# Side-chain replacements in a minibinder against a Rap1a immunity protein

The target is a Rap1a immunity protein domain-containing protein from Rhodopseudomonas palustris.

Target sequence: MELIVTTNREILMRLYIALSLLGVFNFANPVLAGSEFTGNELLVACNSSDEMVKLVCRKYIAGIAQGMRIGISIAGKNGDCLPDQATETQLTRIAVKFMTEAPEHLHYPAAPIVALGLRSVFKCPTQ

Starting binder sequence: SSERVRRLFRRFFDDLDRDFRKVFDNPDNPEFRDPNNPKRREFRRLFERIYFTFVAVALYFYFFD

In silico complex, binder last:
Amino acid sequence: MELIVTTNREILMRLYIALSLLGVFNFANPVLAGSEFTGNELLVACNSSDEMVKLVCRKYIAGIAQGMRIGISIAGKNGDCLPDQATETQLTRIAVKFMTEAPEHLHYPAAPIVALGLRSVFKCPTQ
Amino acid sequence: SSERVRRLFRRFFDDLDRDFRKVFDNPDNPEFRDPNNPKRREFRRLFERIYFTFVAVALYFYFFD
Repeated sequence: MELIVTTNREILMRLYIALSLLGVFNFANPVLAGSEFTGNELLVACNSSDEMVKLVCRKYIAGIAQGMRIGISIAGKNGDCLPDQATETQLTRIAVKFMTEAPEHLHYPAAPIVALGLRSVFKCPTQ
Repeated sequence: SSERVRRLFRRFFDDLDRDFRKVFDNPDNPEFRDPNNPKRREFRRLFERIYFTFVAVALYFYFFD
């Protein structure tokens, strides 16, 4: 569908279609969505010697980073927040460093912690 | 722009698919090609978790900008 081009209707339709095709993710989080990694669990995965577990760590952090880029882009804010050139490895190292240095928050869900850590390094527009 | 959003979406999932294929189509680990292998089911659940986290973060930054 090449004609989904404009304004708020385009944004809403793309989000609606994506959510409909891959299952319902309404505004209320289901209990299964609450099974996200905590910061403690993600940090353990990132420090694992198991290649499969480390791949999960890297891809989870990459997913958070790409979600940030897309959300900011849809909101019409663009700039130097999360440069496209920042590699998954670089983003992973930044997130792991932040989680390691700020253990007081690791009992919370990992996604906000990683997003905060990435924002602290890459200045995102506040408006 | 919608073009940038589409490009970012495609790039992430193409990279994700490529890296997971390296694990599951690795000729040194032919047991991972078996669809009944419990590690494939575990990875499918992890892929779903990654996808839902990606969507949740995009929605968060869209609404909380």

All structures and outcomes described here are computed predictions, untested by experiment.

## Step 1: Leu8→Phe and Phe12→Gln

With the starting binder as the baseline, Leu8→Phe and Phe12→Gln lower predicted affinity. In the binder's first helix, Leu8 lies against target Gln66, Arg69 and Ile70, while Phe12 covers target Ala62, Gly63 and Gln66. The variant cannot be placed reliably, but polar glutamine is plausibly a poor cover for alanine and glycine. The starting binder remains the incumbent, the best design so far.

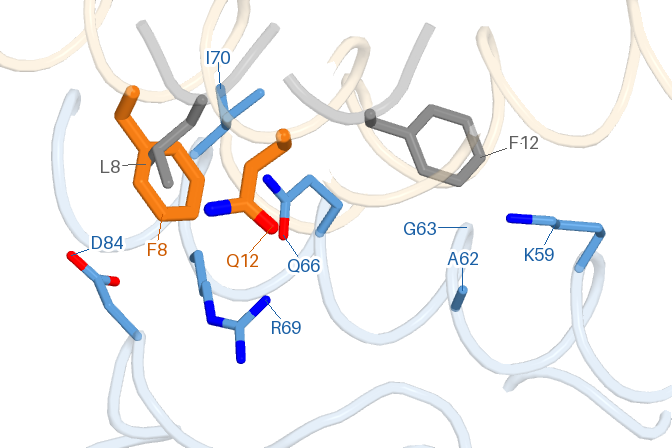
Leu8→Phe and Phe12→Gln, overlaid on the earlier pose, with old side chains gray, new ones orange, and target residues, including Gly63, Gln66 and Ile70, blue. Dashes in these pictures mark polar contacts in a single prediction; some don't hold up in repeat predictions, and the text doesn't count them.

## Step 2: Phe43→Met and Asp65→Leu

Placed in the incumbent, Phe43→Met and Asp65→Leu seem inconsequential for predicted binding. Phe43, in the second helix, meets target Met52 and Val56, and the terminal Asp65 hydrogen-bonds through its backbone to target Lys77. The new contacts are uncertain, though methionine stays hydrophobic and a backbone bond needs no particular side chain. Neither replacement is kept.

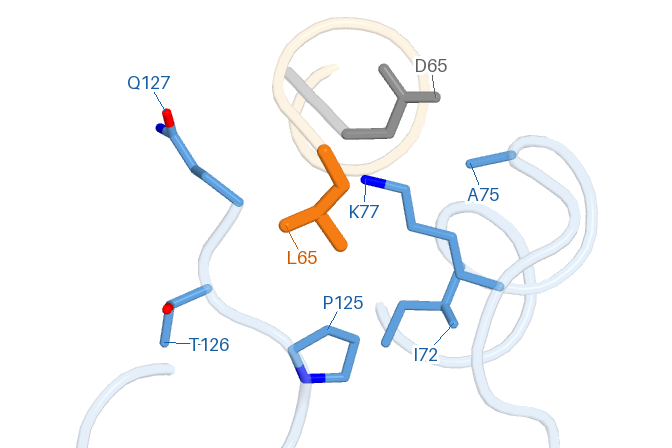
Asp65→Leu with target Ile72, Ala75 and Lys77.

## Step 3: Asn36→Asp, Lys39→Glu and Phe61→Leu

When Asn36→Asp, Lys39→Glu and Phe61→Leu are tried, modelled binding drops. Binder loop residue Asn36 has no stable partner and Lys39 only grazes target Met52, whereas Phe61, late in the second helix, sits among target Met68, Gly71, Ile72 and Arg119. Losing that ring is the likeliest cause, although no dependable pose confirms it.

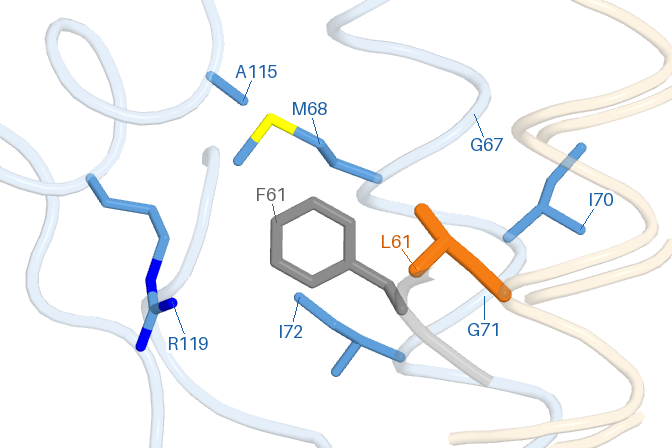
Phe61→Leu, overlaid on the earlier pose, with target Met68, Gly71, Ile72 and Arg119.

## Step 4: Leu8→Gln, Phe12→Val and Tyr62→Leu

Together, Leu8→Gln, Phe12→Val and Tyr62→Leu are predicted to disfavor complex formation. The original side chains cover a target helix from Ala62 to Ala75, with binder Tyr62 resting on its Ile74 and Ala75. The variant's placement is unresolved, but each replacement offers less nonpolar surface to that helix.

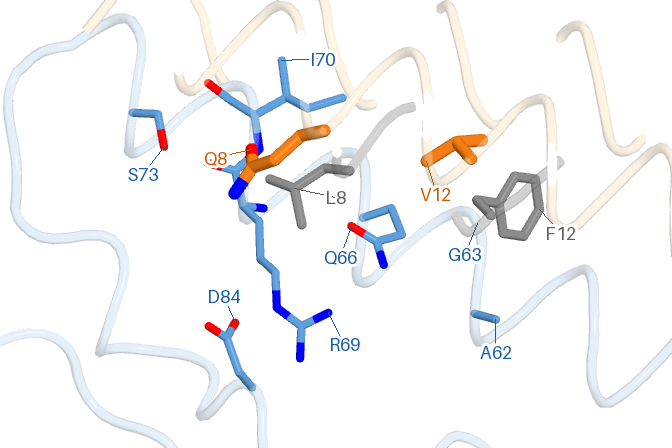
Leu8→Gln and Phe12→Val with target Ala62, Gly63, Gln66 and Ile70.

## Step 5: Phe13→Arg, Asn29→Arg and Arg44→Gln

Relative to the incumbent, Phe13→Arg, Asn29→Arg and Arg44→Gln raise predicted affinity greatly. Binder positions 13 and 44 make no lasting target contact before or after, and Arg29, in the loop, merely brushes target Met52. The binder shifts: its Ile50 gains target Val56, its Phe20 leaves target Leu55, and its Asp19 escapes the like charge of target Glu88 but loses a salt bridge to target Arg58. These mixed changes do not explain so large a gain. All three replacements carry forward.

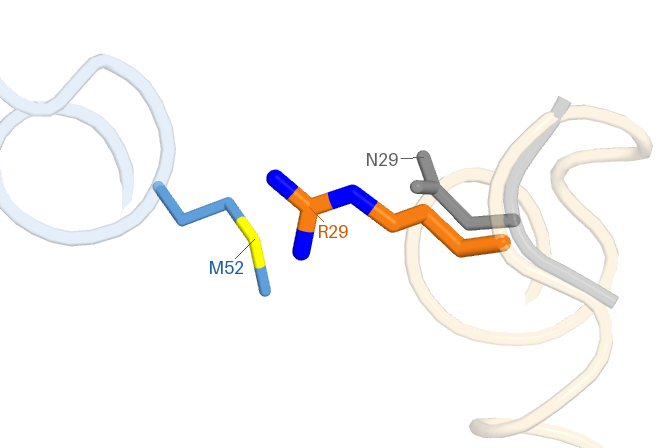
Asn29→Arg with target Met52, the old binder overlaid on the new pose.

## Step 6: Phe12→Leu and Phe61→Leu

In the new incumbent, Phe12→Leu and Phe61→Leu appear highly unfavorable to predicted binding. Each ring covers a target glycine, Gly63 and Gly71 respectively. Glycine leaves a shallow hollow on a helix, which a flat ring may fill better than branched leucine, though the variant yields no trustworthy pose to check.

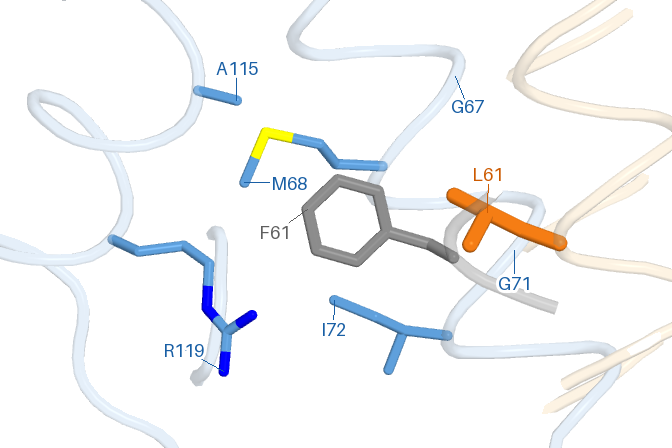
Phe61→Leu, overlaid on the earlier pose, with target Met68, Gly71, Ala115 and Arg119.

## Step 7: Leu8→Phe and Leu46→Phe

With Leu8→Phe and Leu46→Phe, binding drops sharply, according to the model. Binder Leu8 fits against target Gln66, Arg69 and Ile70, and Leu46, in the second helix, against target Val56. The new geometry is uncertain, but rigid rings may crowd sites that accommodate leucine.

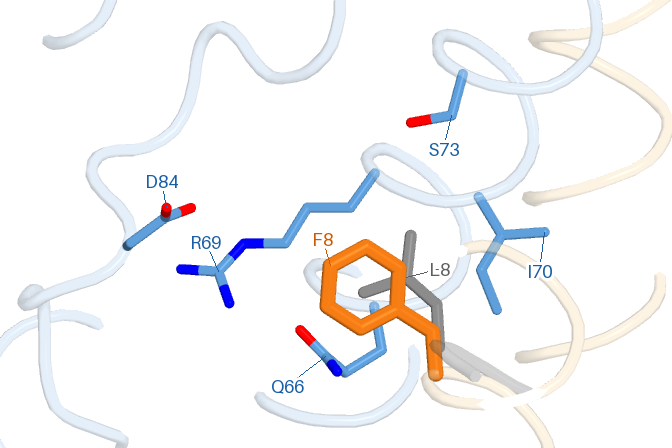
Leu8→Phe with target Gln66, Arg69 and Ile70.

## Step 8: Arg4→Gln, Phe43→Leu and Tyr62→Phe

The combination of Arg4→Gln, Phe43→Leu and Tyr62→Phe is expected to disfavor complex formation. Gln4, early in the first helix, keeps arginine's hydrogen bond to target Ser73 but loses its salt bridge to target Asp84. Leu43 scarcely reaches target Met52 and Val56, and Phe62 lacks the hydroxyl that bonded to target Arg14. A new salt bridge from binder Lys39 to target Asp50 apparently fails to compensate.

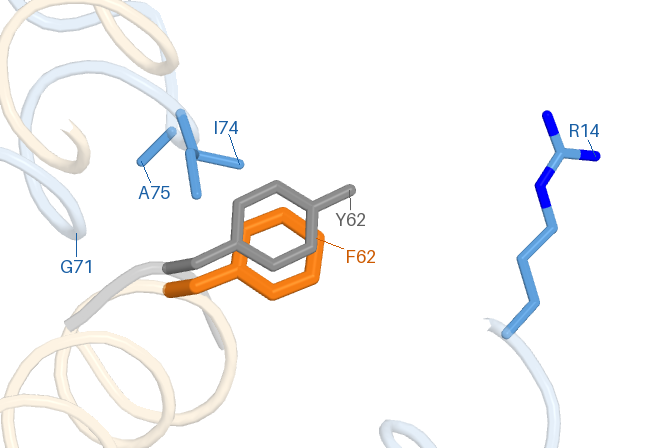
Tyr62→Phe with target Arg14, Gly71, Ile74 and Ala75.

## Step 9: Phe32→Leu and Phe61→Tyr

Against the incumbent, Phe32→Leu and Phe61→Tyr raise predicted affinity. Loop residue 32 largely withdraws from target Met52, and binder Phe24 and Lys39 settle against it instead. Tyr61 retains target Met68, Gly71 and Arg119 while losing target Ala115. The gain may reflect repacking around the methionine or a more polar ring edge beside the arginine; the two cannot be separated. Both replacements are kept.

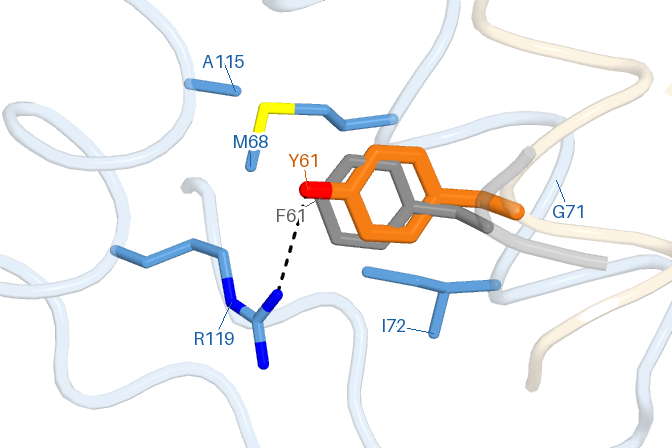
Phe61→Tyr with target Met68, Gly71 and Arg119.

## Step 10: Arg11→Ile, Phe12→Trp and Asp15→Ser

It seems that Arg11→Ile, Phe12→Trp and Asp15→Ser, all in the first helix, are unfavorable to predicted binding. The local contacts do not explain this: Ile11 gives up only a marginal touch on target Gln66, Trp12 keeps phenylalanine's partners, and Ser15 trades charge repulsion for hydrogen bonds to target Lys59 and Glu88. However, binder Phe9, Leu16 and Phe24 lose their target contacts, perhaps because the larger ring props the surfaces apart.

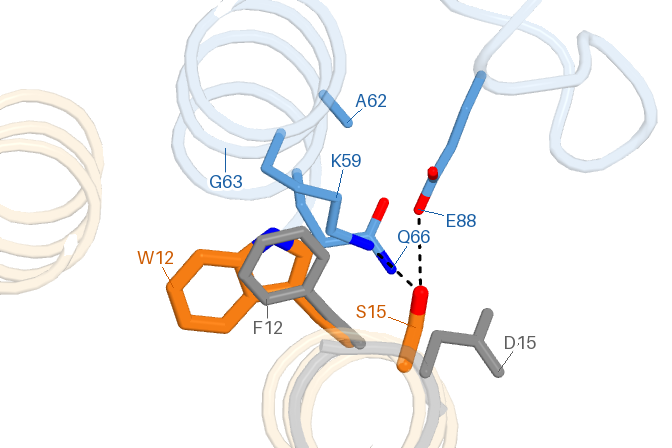
Phe12→Trp and Asp15→Ser with target Lys59, Gly63, Gln66 and Glu88.

## Step 11: Phe43→Tyr and Arg49→Asn

When Phe43→Tyr and Arg49→Asn enter the second helix, computed binding drops. Phe43 touches target Met52, Val53 and Val56, but tyrosine holds only the methionine, suggesting that its hydroxyl suits this nonpolar patch poorly. The shorter Asn49 still bonds to the backbone of target Ser35, but loses arginine's bond to target Gly34 and its contact with target Phe37.

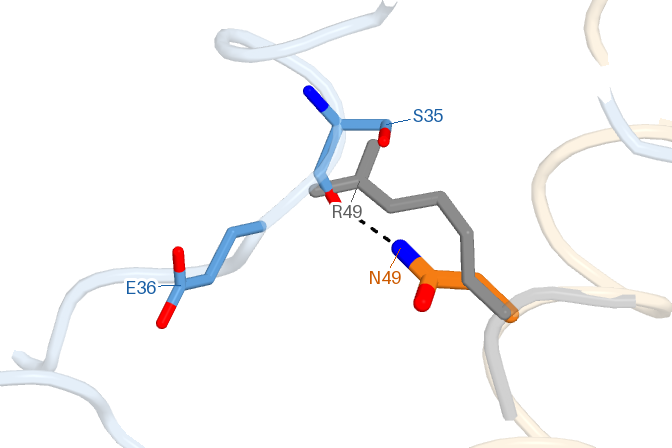
Arg49→Asn with target Ser35 and Glu36, the old binder overlaid on the new pose.

## Step 12: Leu8→Asp, Phe43→Leu and Tyr61→Phe

Jointly, Leu8→Asp, Phe43→Leu and Tyr61→Phe are predicted to disfavor complex formation strongly. Of leucine's partners, Asp8 retains only target Ile70, and it brings a negative charge near target Asp84. Leu43 loses target Val53 and Val56. Phe61 adds target Ile72 and Ala115, so the contacts point toward the first two replacements as the burden.

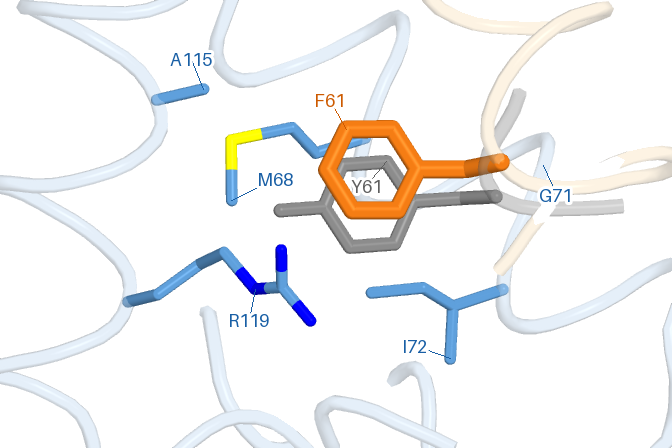
Tyr61→Phe with target Met68, Ile72 and Ala115, the old binder overlaid on the new pose.

## Step 13: Val5→Phe and Asp65→Ala

With the incumbent as the baseline, Val5→Phe and Asp65→Ala raise predicted affinity. In the first helix, Val5 meets target Ser73 and Ile74, whereas Phe5 spans target Ile70 and Ile74, plausibly a better hydrophobic match. Ala65 preserves the backbone bond to target Lys77. The pose moves, pairing binder Lys39 with target Asp50 while separating binder Arg4 from target Asp84 and binder Leu8 from target Gln66. Both replacements join the incumbent.

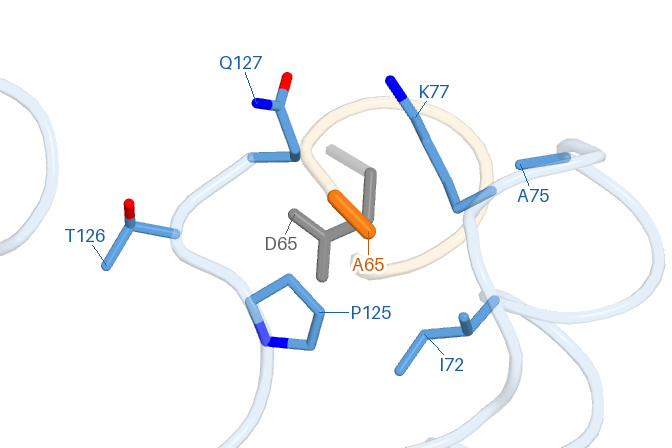
Asp65→Ala with target Ile72, Ala75 and Lys77.

## Step 14: Phe43→Leu, Arg49→Gln and Tyr61→Phe

Placed in this incumbent, Phe43→Leu, Arg49→Gln and Tyr61→Phe seem very unfavorable to modelled binding. Leu43 again loses target Val53 and Val56, and Gln49 gives up the backbone bond to target Ser35, only skimming target Phe37 and Tyr60. Phe61 keeps tyrosine's partners and adds target Arg119. The binder shifts, possibly because its second helix is less well anchored.

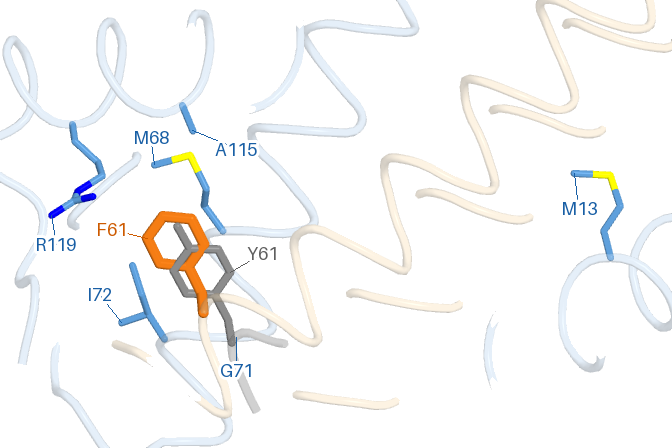
Tyr61→Phe with target Met68, Gly71, Ile72 and Arg119.

## Step 15: Arg4→Lys and Phe12→Leu

With Arg4→Lys and Phe12→Leu, binding falls steeply in the model. Binder Arg4 bonds to target Ser73 and leans on target Ile74, while Phe12 still covers the hollow at target Gly63. No reliable pose emerges. Charge and nonpolar character are conserved, so side-chain shape probably matters at one or both sites.

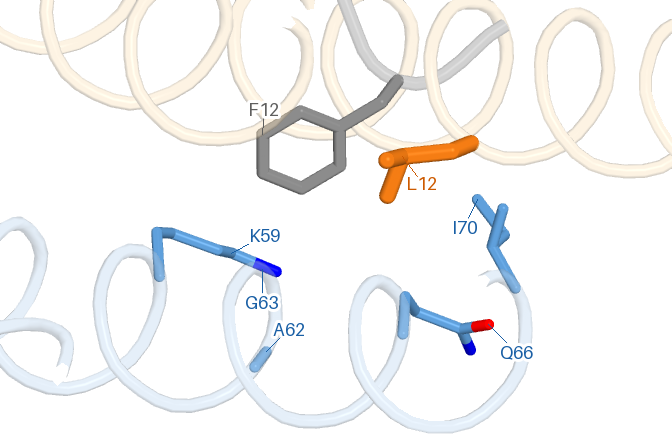
Phe12→Leu with target Ala62, Gly63 and Gln66.

## Step 16: Leu16→Met and Phe52→Tyr

The pair Leu16→Met and Phe52→Tyr is expected to disfavor complex formation. In the first helix, methionine loosens leucine's contact with target Lys59. In the second, tyrosine loses phenylalanine's contact with target Phe25, perhaps because its hydroxyl prefers water. The salt bridge between binder Lys39 and target Asp50 also disappears, and the incumbent stands.

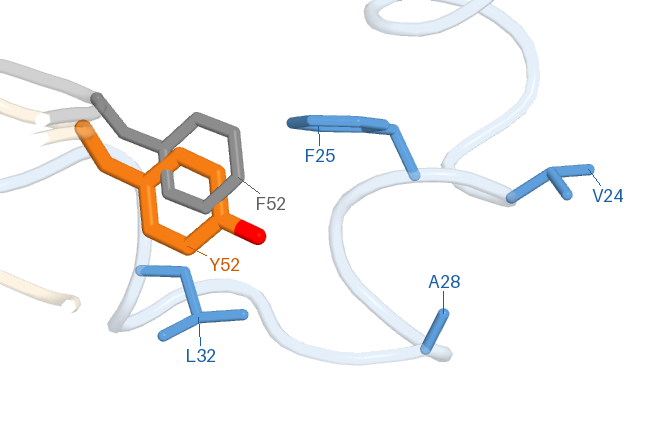
Phe52→Tyr with target Val24, Phe25, Ala28 and Leu32.

## The resulting design

The best design is that of step 13, predicted to bind far better than the start, with a confidently modelled interface. It carries Val5→Phe, Phe13→Arg, Asn29→Arg, Phe32→Leu, Arg44→Gln, Phe61→Tyr and Asp65→Ala.

Final binder sequence: SSERFRRLFRRFRDDLDRDFRKVFDNPDRPELRDPNNPKRREFQRLFERIYFTFVAVALYYYFFA

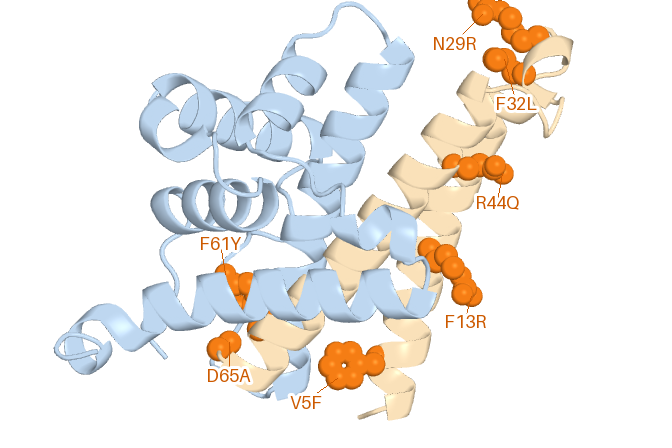
The final complex, with the target pale blue, the binder pale orange and side chains that differ from the start as orange spheres.

## What this target wants from a binder

The predictions favor broad nonpolar coverage of the target helix bearing Gly63, Gly67 and Gly71. Binder Phe12, Phe54, Tyr61 and Tyr62 lay rings along it, Val57 and Ala58 fill in, and Phe5 and Leu8 cover target Ile70. On the patch around target Met52 and Val56, phenylalanine at binder position 43 is favored, supported by Phe24, Leu46 and Ile50, though methionine may be tolerated there. Around this core, binder Phe52 meets target Phe25, Arg4 and Arg49 reach hydrogen-bond partners, and Asp15 and Asp19 pair with target Lys59.

The predictions disfavor designs with a smaller side chain or tryptophan at binder position 12, a polar residue or phenylalanine at 8, leucine at 43 or 61, tyrosine at 43 or 52, or a shorter amide at 49. Because every step combines replacements, these preferences are inferences. Positions outside the interface also deserve attention, since the largest predicted gain comes from replacements that hardly touch the target.